# Reshaping an antibody against the KH domain of maize ERA1

The starting design is an antibody Fv modelled against the KH type-2 domain of the chloroplastic GTPase ERA1 from Zea mays.

Target: YRQEIPYSCQVNVVSYKSRPAAKDFIQVEILVEKESQRGIILGKDGKSIKMLATASRLDIEDFLQKKVYLEVEVKVKE

Starting design: VH: QVQLQQSGPRLVRPSQTLSLTCAISGDSISSSYQEFSWIRQSPSRGLEWLGRTHSSIYVADDYAVSVKSRITVNPDTSRNQFTLQLNSVTPEDTALYYCARIKYDIDTFTIESDYWGQGTLVTVSS VL: QSALTQPASVSGSPGQSITISCTGTSSDVGRFDEVSWYQQHPDKAPKVLLYEVSKRASGVSSRFSGSKSGNTASLTISGLQAEDQADYHCSSETTNIVWVFGGGTKLTVL

The two are predicted to dock like this:
Amino acid sequence: YRQEIPYSCQVNVVSYKSRPAAKDFIQVEILVEKESQRGIILGKDGKSIKMLATASRLDIEDFLQKKVYLEVEVKVKE
Amino acid sequence: QVQLQQSGPRLVRPSQTLSLTCAISGDSISSSYQEFSWIRQSPSRGLEWLGRTHSSIYVADDYAVSVKSRITVNPDTSRNQFTLQLNSVTPEDTALYYCARIKYDIDTFTIESDYWGQGTLVTVSS
Amino acid sequence: QSALTQPASVSGSPGQSITISCTGTSSDVGRFDEVSWYQQHPDKAPKVLLYEVSKRASGVSSRFSGSKSGNTASLTISGLQAEDQADYHCSSETTNIVWVFGGGTKLTVL
Repeated sequence: YRQEIPYSCQVNVVSYKSRPAAKDFIQVEILVEKESQRGIILGKDGKSIKMLATASRLDIEDFLQKKVYLEVEVKVKE
Repeated sequence: QVQLQQSGPRLVRPSQTLSLTCAISGDSISSSYQEFSWIRQSPSRGLEWLGRTHSSIYVADDYAVSVKSRITVNPDTSRNQFTLQLNSVTPEDTALYYCARIKYDIDTFTIESDYWGQGTLVTVSS
Repeated sequence: QSALTQPASVSGSPGQSITISCTGTSSDVGRFDEVSWYQQHPDKAPKVLLYEVSKRASGVSSRFSGSKSGNTASLTISGLQAEDQADYHCSSETTNIVWVFGGGTKLTVL
């Protein structure tokens, strides 16, 4: 799920909570250097980030064989 | 106390777009870890989940395969509501439509609350 | 796509226990513990009773309990009361991101 992320981006797992026989909860952040990069990744009305999140969740669920709640936020580096 | 109040037309003609609104009171639509769904109920198909969106734009929307090409669920934070748009309706879309909001506890990721609207009966006919 | 199978109706007398089954497949009920149960009184919206197979929603009586074995989930109502007369629906998430519902069970309290 990182194949579409430029080298200047950093991906961090902010939170990972797992439960037996229930969805895992995963929060991820994508850190970019500039607000313009954040805007590109989000896309108009957040459509690009939602597409990325869908593809990523499907890949993760296929790998884990488990349902996942996935949140992917895009932030500008401090 | 949280309430979901639905609004929208009761009669829609075939090929038009069905638009329904669900207004939330007693809580903010932008509070964390909320899921907003539309479900419909008919005698022939029973309950049928249509799709969902989330309080966070960072969580993907999901739509039932049967309607995926025709459906959009959108939040409207300025009015504390979310909407359903179902394009190109046919008489098979005649049903009682419900909105629902599920809120999750962040620590356990279990359902904290589950509220449904009152239902809107929509008839699709010429 | 697979619907969850529930008995069309069940009945019981006040004070008895009854069980409603919900049978799915290895792609839904048998795969995940994402089974929910809803109570629906006439002309009312469904109300969640249980989620994740056996966990009661807030404010739901301990008379309602749930379990799962293989591809079948069960809702048990103990100490049956007249106000329990309603339709009961099960639901499950599937491997293909679709929520599916059972056909519903009409509970009659005699």

All structures and outcomes here are computed, so experiments could show something different. Antibody residues carry H: for the heavy chain or L: for the light chain, and target residues have no prefix. Numbering runs sequentially along each chain.

CDR-H2 lies against a target strand, where H:Y58 pairs backbones with V72, while H:A60 rests on helix residues A53 and T54. In CDR-H3, H:F109 sits among R19, K23, F25 and Y69. Acidic side chains meet the target's basic ones: H:D61 pairs with K50, H:D62 with R57, L:E52 with R19 and L:E93 with K23.

Each mutant is built from, and compared with, the parent sequence, meaning the best design so far.

## 1. H:V59M, H:T108Y and L:D33Y

Calculations indicate that these mutations are neutral toward complex formation. H:M59 keeps valine's contacts with Y69 and E71 and adds a backbone hydrogen bond to K50, while L:Y33 reaches A22 and K66. H:F109 lets go of R19, which may offset the gains. The parent sequence stays.

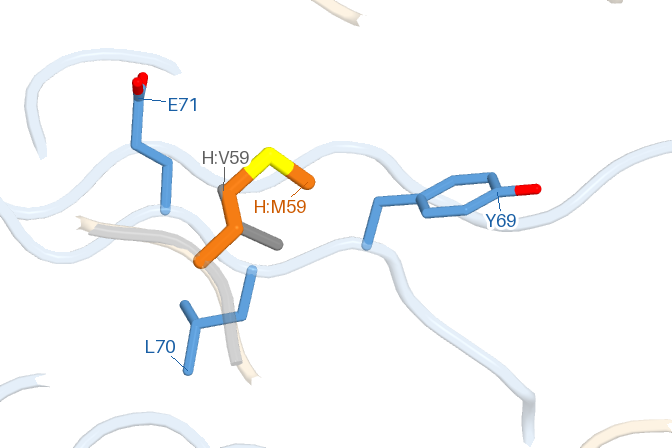
H:V59M beside Y69, L70 and E71, with the old side chain gray, the new one orange and target residues blue. Each close-up shows one of several predicted models, with close polar atoms joined by dashes; a bond that most other predictions lack is treated as absent in the text.

## 2. H:I57V and H:F109D

This pair makes the predicted interaction neither stronger nor weaker. H:V57 remains peripheral. H:D109 gives up packing against K23, F25 and Y69 for a salt bridge with R19, possibly an even trade.

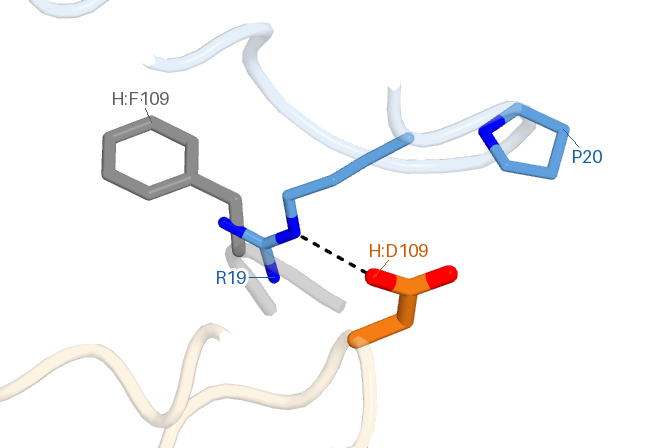
H:F109D near R19 and P20, with the old binder overlaid on the new pose.

## 3. H:Y33R, H:I57P and H:T110I

Introduce these mutations and you get a decline in predicted binding. H:Y33 originally lies against F25 and Y69 and hydrogen-bonds to Q27, whereas the other two residues only graze the target. The mutant cannot be placed reliably, so the cause is unclear.

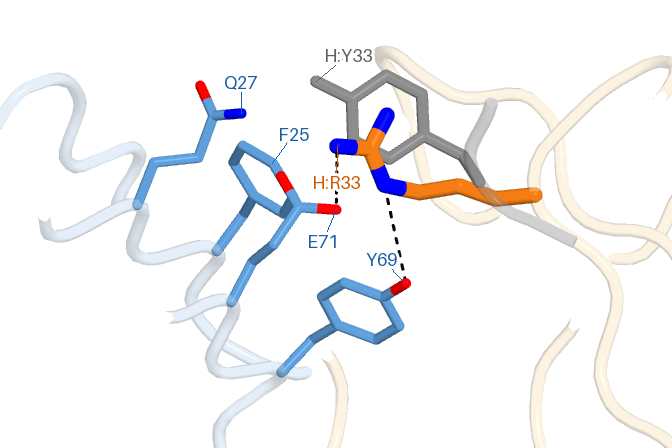
H:Y33R with F25, Q27, Y69 and E71.

## 4. H:Y33R, H:I57P and H:V59M

With these applied, binding is expected to be maintained. The set differs from mutant 3 by carrying H:V59M instead of H:T110I, so the methionine may help, the isoleucine may hurt, or both. No dependable structure settles the question.

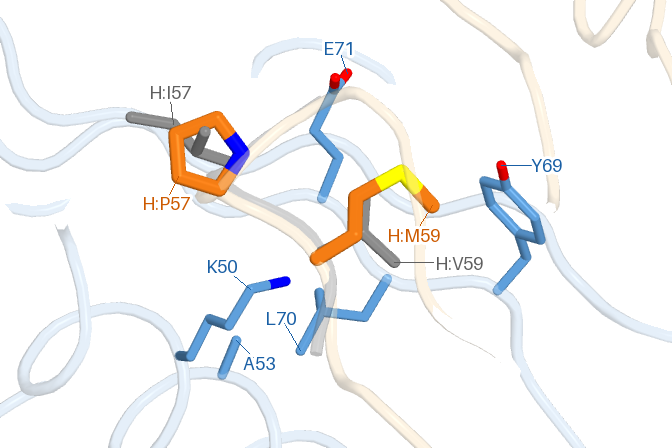
H:V59M and H:I57P with K50, A53, Y69, L70 and E71.

## 5. H:V59E, L:E34Q and L:I97W

For this mutant, predicted binding deteriorates. Glutamate at H:59 could repel nearby E71, L:E34Q removes a negative charge beside K23, and tryptophan adds bulk near L58. With the pose uncertain, these are only possibilities.

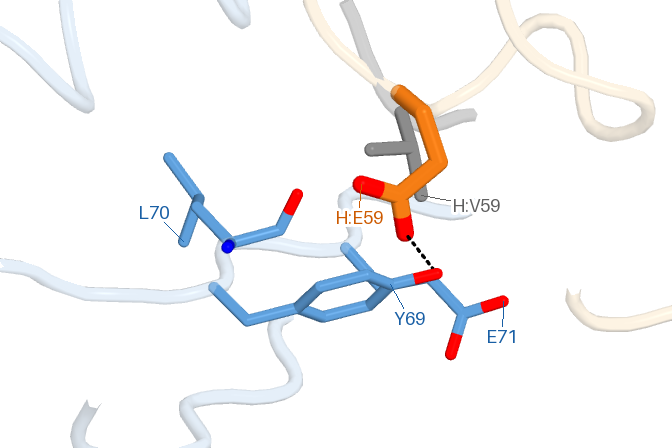
H:V59E beside Y69, L70 and E71.

## 6. H:H54L, H:Y58L and L:E52Y

If tested, this mutant is predicted to come out behind the parent sequence. Its placement is unresolved, but leucine cannot reproduce the hydrogen bond from H:Y58 to R38, and tyrosine cannot replace the salt bridge from L:E52 to R19.

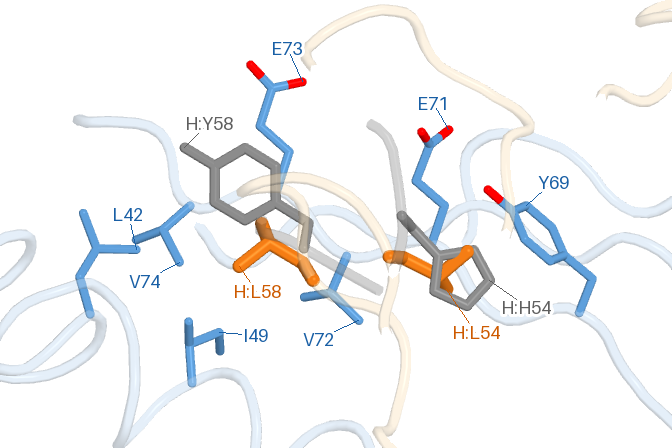
H:Y58L and H:H54L with L42, I49, Y69, V72 and E73.

## 7. H:I57L and L:E34D

The calculations show little effect of this pair on complex formation. H:L57 still only brushes the target, and the shorter L:D34 loses its hold on K23. A new hydrogen bond from H:Y104 to K23 may compensate.

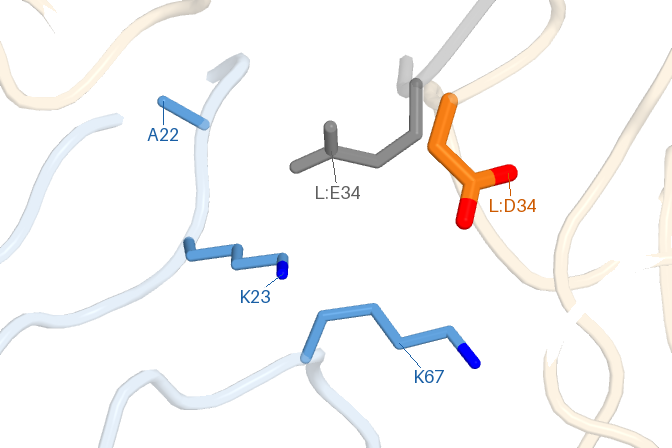
L:E34D near A22, K23 and K67.

## 8. H:A60D, H:T108W and H:F109M

Relative to the parent sequence, these mutations weaken the modelled interaction. H:A60 sits against A53 and T54, where a larger, charged group may fit poorly. The other two mutations alter the loop beside R19, and no trustworthy pose separates the effects.

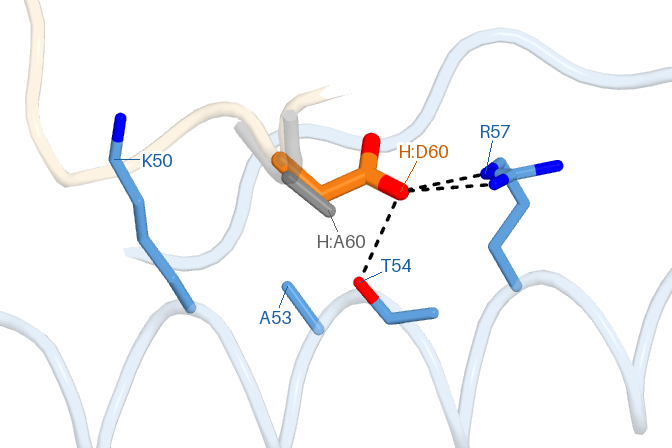
H:A60D with K50, A53, T54 and R57.

## 9. H:Y58H, H:F109Y and L:I97Y

Make these changes and you get no real shift in predicted binding. H:H58 loses the bond to R38 but retains the V72 backbone pairing and lies against V72 and E73. L:Y97 gains hydrogen bonds to E61 and the V68 backbone, perhaps balanced by H:Y33 losing its packing with F25 and Y69.

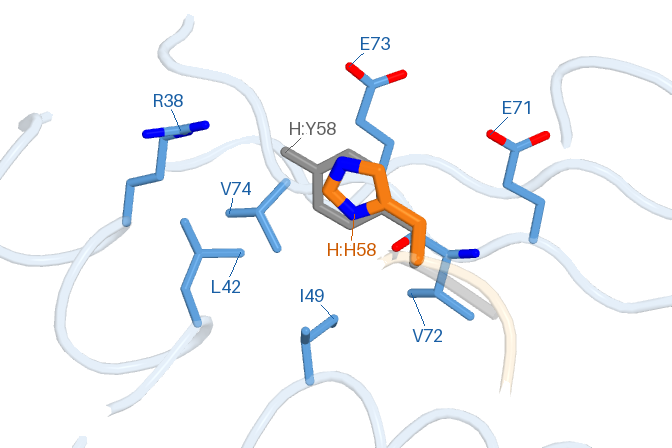
H:Y58H with R38, L42, I49, V72 and E73.

## 10. H:Y58L, L:R31L and L:I97W

With this set applied, binding is expected to be reduced. The leucines remove side chains that hydrogen-bond to R38 and Q65, and tryptophan may crowd the site by L58. The model offers no firm geometry to check this against.

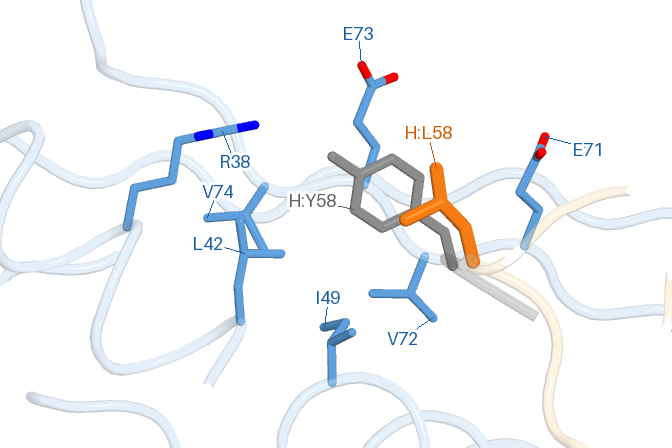
H:Y58L with R38, L42, I49, V72 and E73.

## 11. H:D61Q, L:T95W and L:I97M

Here, computed binding deteriorates relative to the parent sequence. Neutral glutamine cannot keep the salt bridge from H:D61 to K50, and tryptophan puts a large ring where L:T95 only skims K67. Either could matter, but the new contacts are uncertain.

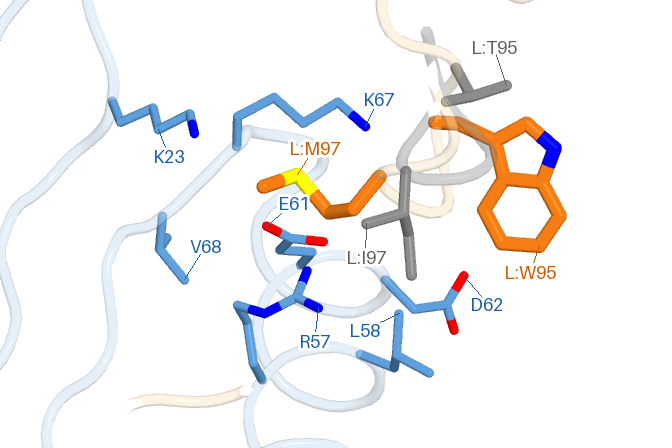
L:I97M and L:T95W with K23, R57, L58, E61 and K67.

## 12. H:Y58K, L:R31S and L:E52R

By prediction, this mutant should trail the parent sequence. It removes the ring at H:58 and the arginine that bonds to Q65, and turns the acidic partner of R19 positive. Extra positive charge near R19 and R38 is plausibly unwelcome, though the binding mode is unresolved.

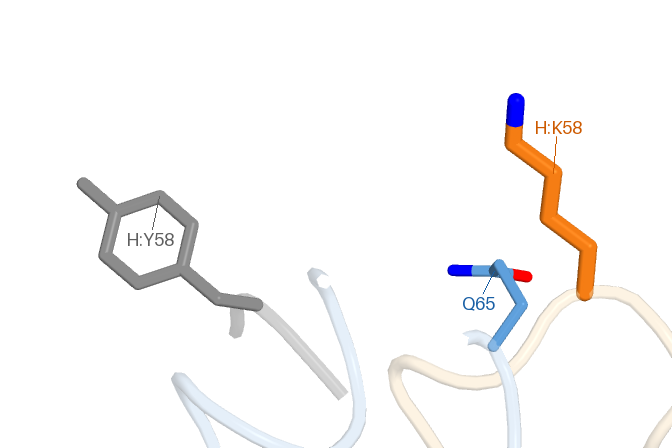
H:Y58K with Q65, the old binder superimposed on the new pose.

## 13. H:V59M, H:T108Y and L:I97N

Calculations indicate that these mutations favor complex formation, and all three enter the parent sequence. L:N97 exchanges hydrophobic contact with L58 for packing against R57 and hydrogen bonds to E61 and K67. An amide both donates and accepts hydrogen bonds, which suits these oppositely charged neighbors.

H:M59 again adds a backbone bond to K50, while H:Y108 hardly contacts the target. Mutant 1 shares both heavy-chain mutations, which points toward L:I97N, but it also carries L:D33Y, so the comparison is imperfect.

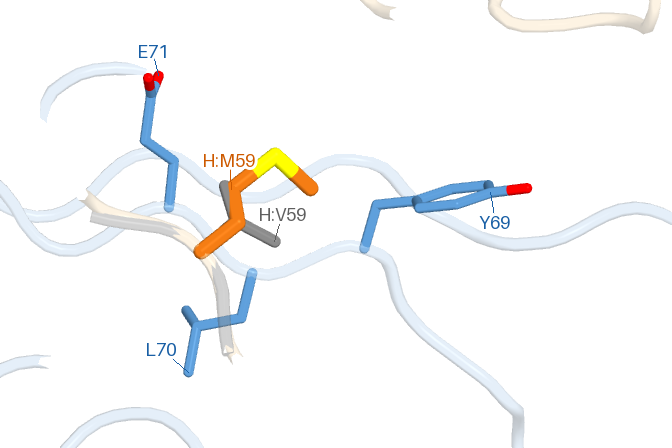
H:V59M beside Y69, L70 and E71.

## 14. H:D61E, H:Y104M and H:F109K

Against the new parent sequence, this set leaves the predicted interaction about as strong. H:E61 trades the K50 salt bridge for a backbone bond to T54, H:M104 touches Y69 without tyrosine's hydrogen bond, and H:K109 disengages. New backbone bonds from H:S56 to K50 and H:D105 to R19 may make up the difference. The set is not kept.

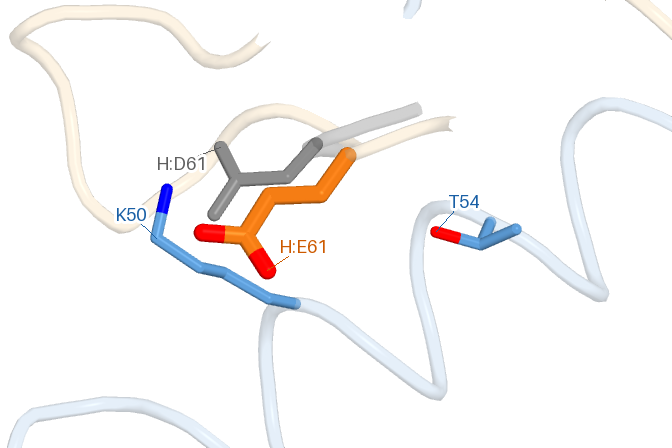
H:D61E beside K50 and T54.

## 15. H:T110V and L:T94I

Introduce this pair and you get a slight improvement in predicted binding, so both are carried forward. Their own contacts do not explain it: H:V110 has no lasting partner on the target, and L:I94 keeps the same backbone bond to K67. The effect may be indirect, since H:M59 now meets L70, H:D107 meets K17 and H:Y108 meets Y69.

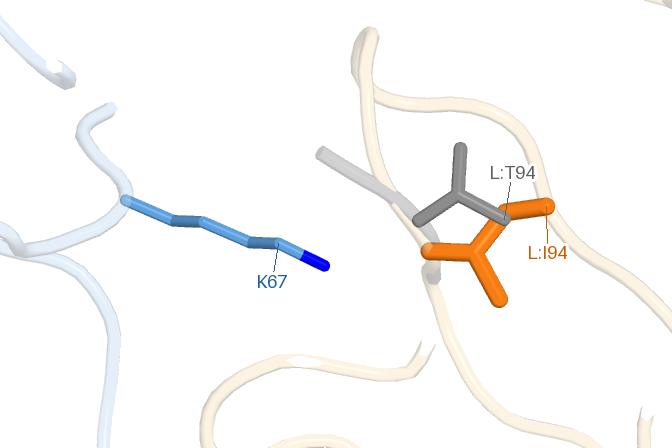
L:T94I beside K67.

## 16. H:Y33R, L:D33Y and L:N96T

With these applied, binding is expected to be enhanced, and the mutant becomes the parent sequence. H:R33 replaces tyrosine's contacts with F25, Q27 and E71 by a salt bridge to E71. L:Y33 settles against A21, which aspartate only grazes, and L:T96 lightly touches K67.

Charge pairing is an attractive explanation, but H:Y33R also appears in mutants 3 and 4 without a gain, so any benefit probably depends on the surrounding sequence.

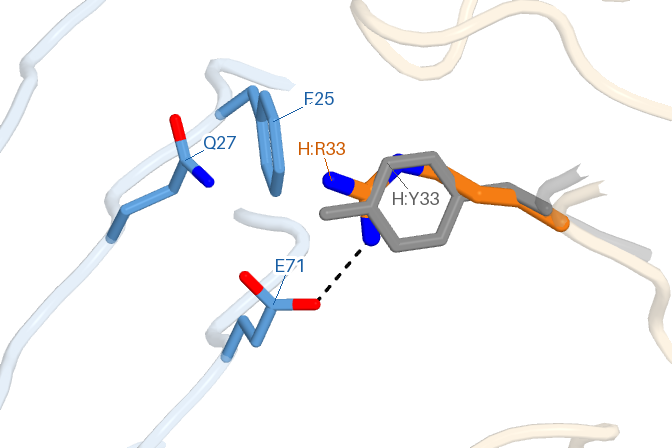
H:Y33R with F25, Q27 and E71.

## 17. H:Y108T and L:Y33D

Calculations indicate that these two reversions strongly disfavor complex formation. In the parent sequence, H:Y108 now covers F25 and Y69 and makes a backbone bond to R19, whereas threonine merely brushes R19. L:D33 still contacts A21.

H:F109 moves onto F25 and Y69, but H:M59 and H:Y104 lose interactions with Y69. Disruption of this aromatic patch is a plausible cause, although neither reversion is tested alone.

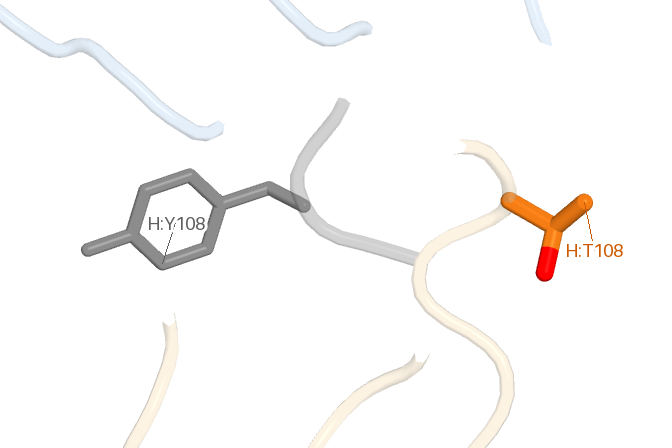
H:Y108T, with the old binder overlaid on the new pose and no target residue near enough to draw.

## 18. L:I94T and L:N97Y

This pair makes the predicted interaction far weaker. L:T94 keeps its backbone bond to K67. L:Y97 spreads over K23, R57, L58 and K67 and bonds to the V68 backbone, but loses asparagine's hydrogen bonds to E61 and K67. Elsewhere, H:D107 loses its bonds to K17 and R19. Broader packing apparently cannot replace these polar contacts, though the reversion at L:94 may also contribute.

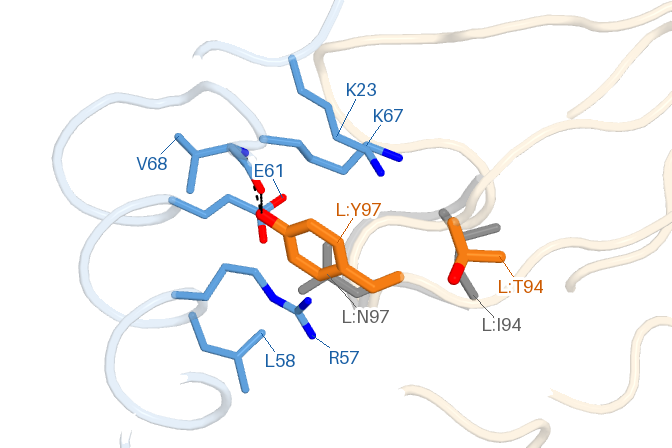
L:N97Y and L:I94T with K23, R57, L58, E61, K67 and V68.

## 19. H:I57Q, H:Y58L and H:A60T

If tested, this mutant is predicted to fall far behind the parent sequence. H:Q57 stays peripheral, and H:L58 preserves the V72 pairing but loses R38. H:T60 adds a hydrogen bond to R57, yet neighboring H:M59 and H:D61 lose contacts with K50, suggesting that the loop sits less well. Because histidine also gives up R38 in the neutral mutant 9, the ring at H:58 may matter more than that bond.

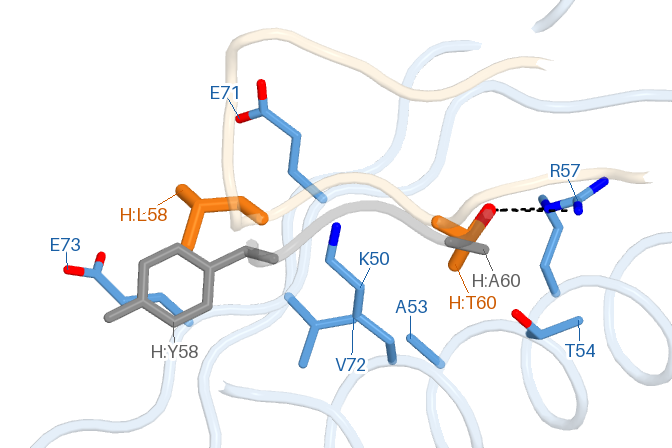
H:Y58L and H:A60T with K50, A53, T54, R57, V72 and E73.

## The resulting design and what the target wants

The best design is mutant 16, predicted to bind far better than the start, with moderate confidence in its modelled interface. It carries H:Y33R, H:V59M, H:T108Y, H:T110V, L:D33Y, L:T94I, L:N96T and L:I97N.

Final design: VH: QVQLQQSGPRLVRPSQTLSLTCAISGDSISSSRQEFSWIRQSPSRGLEWLGRTHSSIYMADDYAVSVKSRITVNPDTSRNQFTLQLNSVTPEDTALYYCARIKYDIDYFVIESDYWGQGTLVTVSS VL: QSALTQPASVSGSPGQSITISCTGTSSDVGRFYEVSWYQQHPDKAPKVLLYEVSKRASGVSSRFSGSKSGNTASLTISGLQAEDQADYHCSSEITTNVWVFGGGTKLTVL

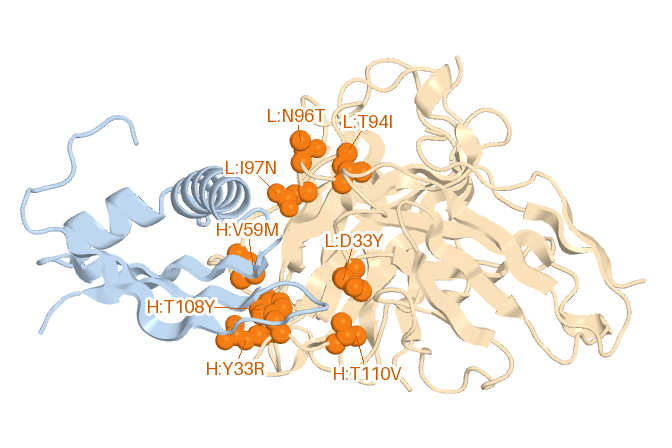
The whole final complex, with the target pale blue, the binder pale orange and side chains that differ from the start as orange spheres.

Since the mutations come in groups, preferences at single positions are inferences. In CDR-H2, the predictions favor an aromatic ring at H:58 alongside the V72 backbone pairing, methionine at H:59 across Y69, L70 and E71, and a small alanine at H:60 against the helix. They also favor tyrosines at H:108, over F25 and Y69, and at L:33, against A21.

Around this packing, the favored design matches charges: arginine at H:33 faces E71, and acids at H:61, H:62, H:107 and L:93 face K50, R57, K17 and K23. A compact amide at L:97 links E61 and K67. Aliphatic residues at H:110 and L:94 together add a slight predicted benefit, while H:57 and H:109 appear comparatively tolerant.

The predictions argue against leucine or lysine at H:58, larger residues at H:60, replacing the L:97 asparagine with a bulky ring, and giving up the H:108 and L:33 tyrosines together. More tentatively, they discourage adding an acid beside E71 or turning the acid at L:52 into a base.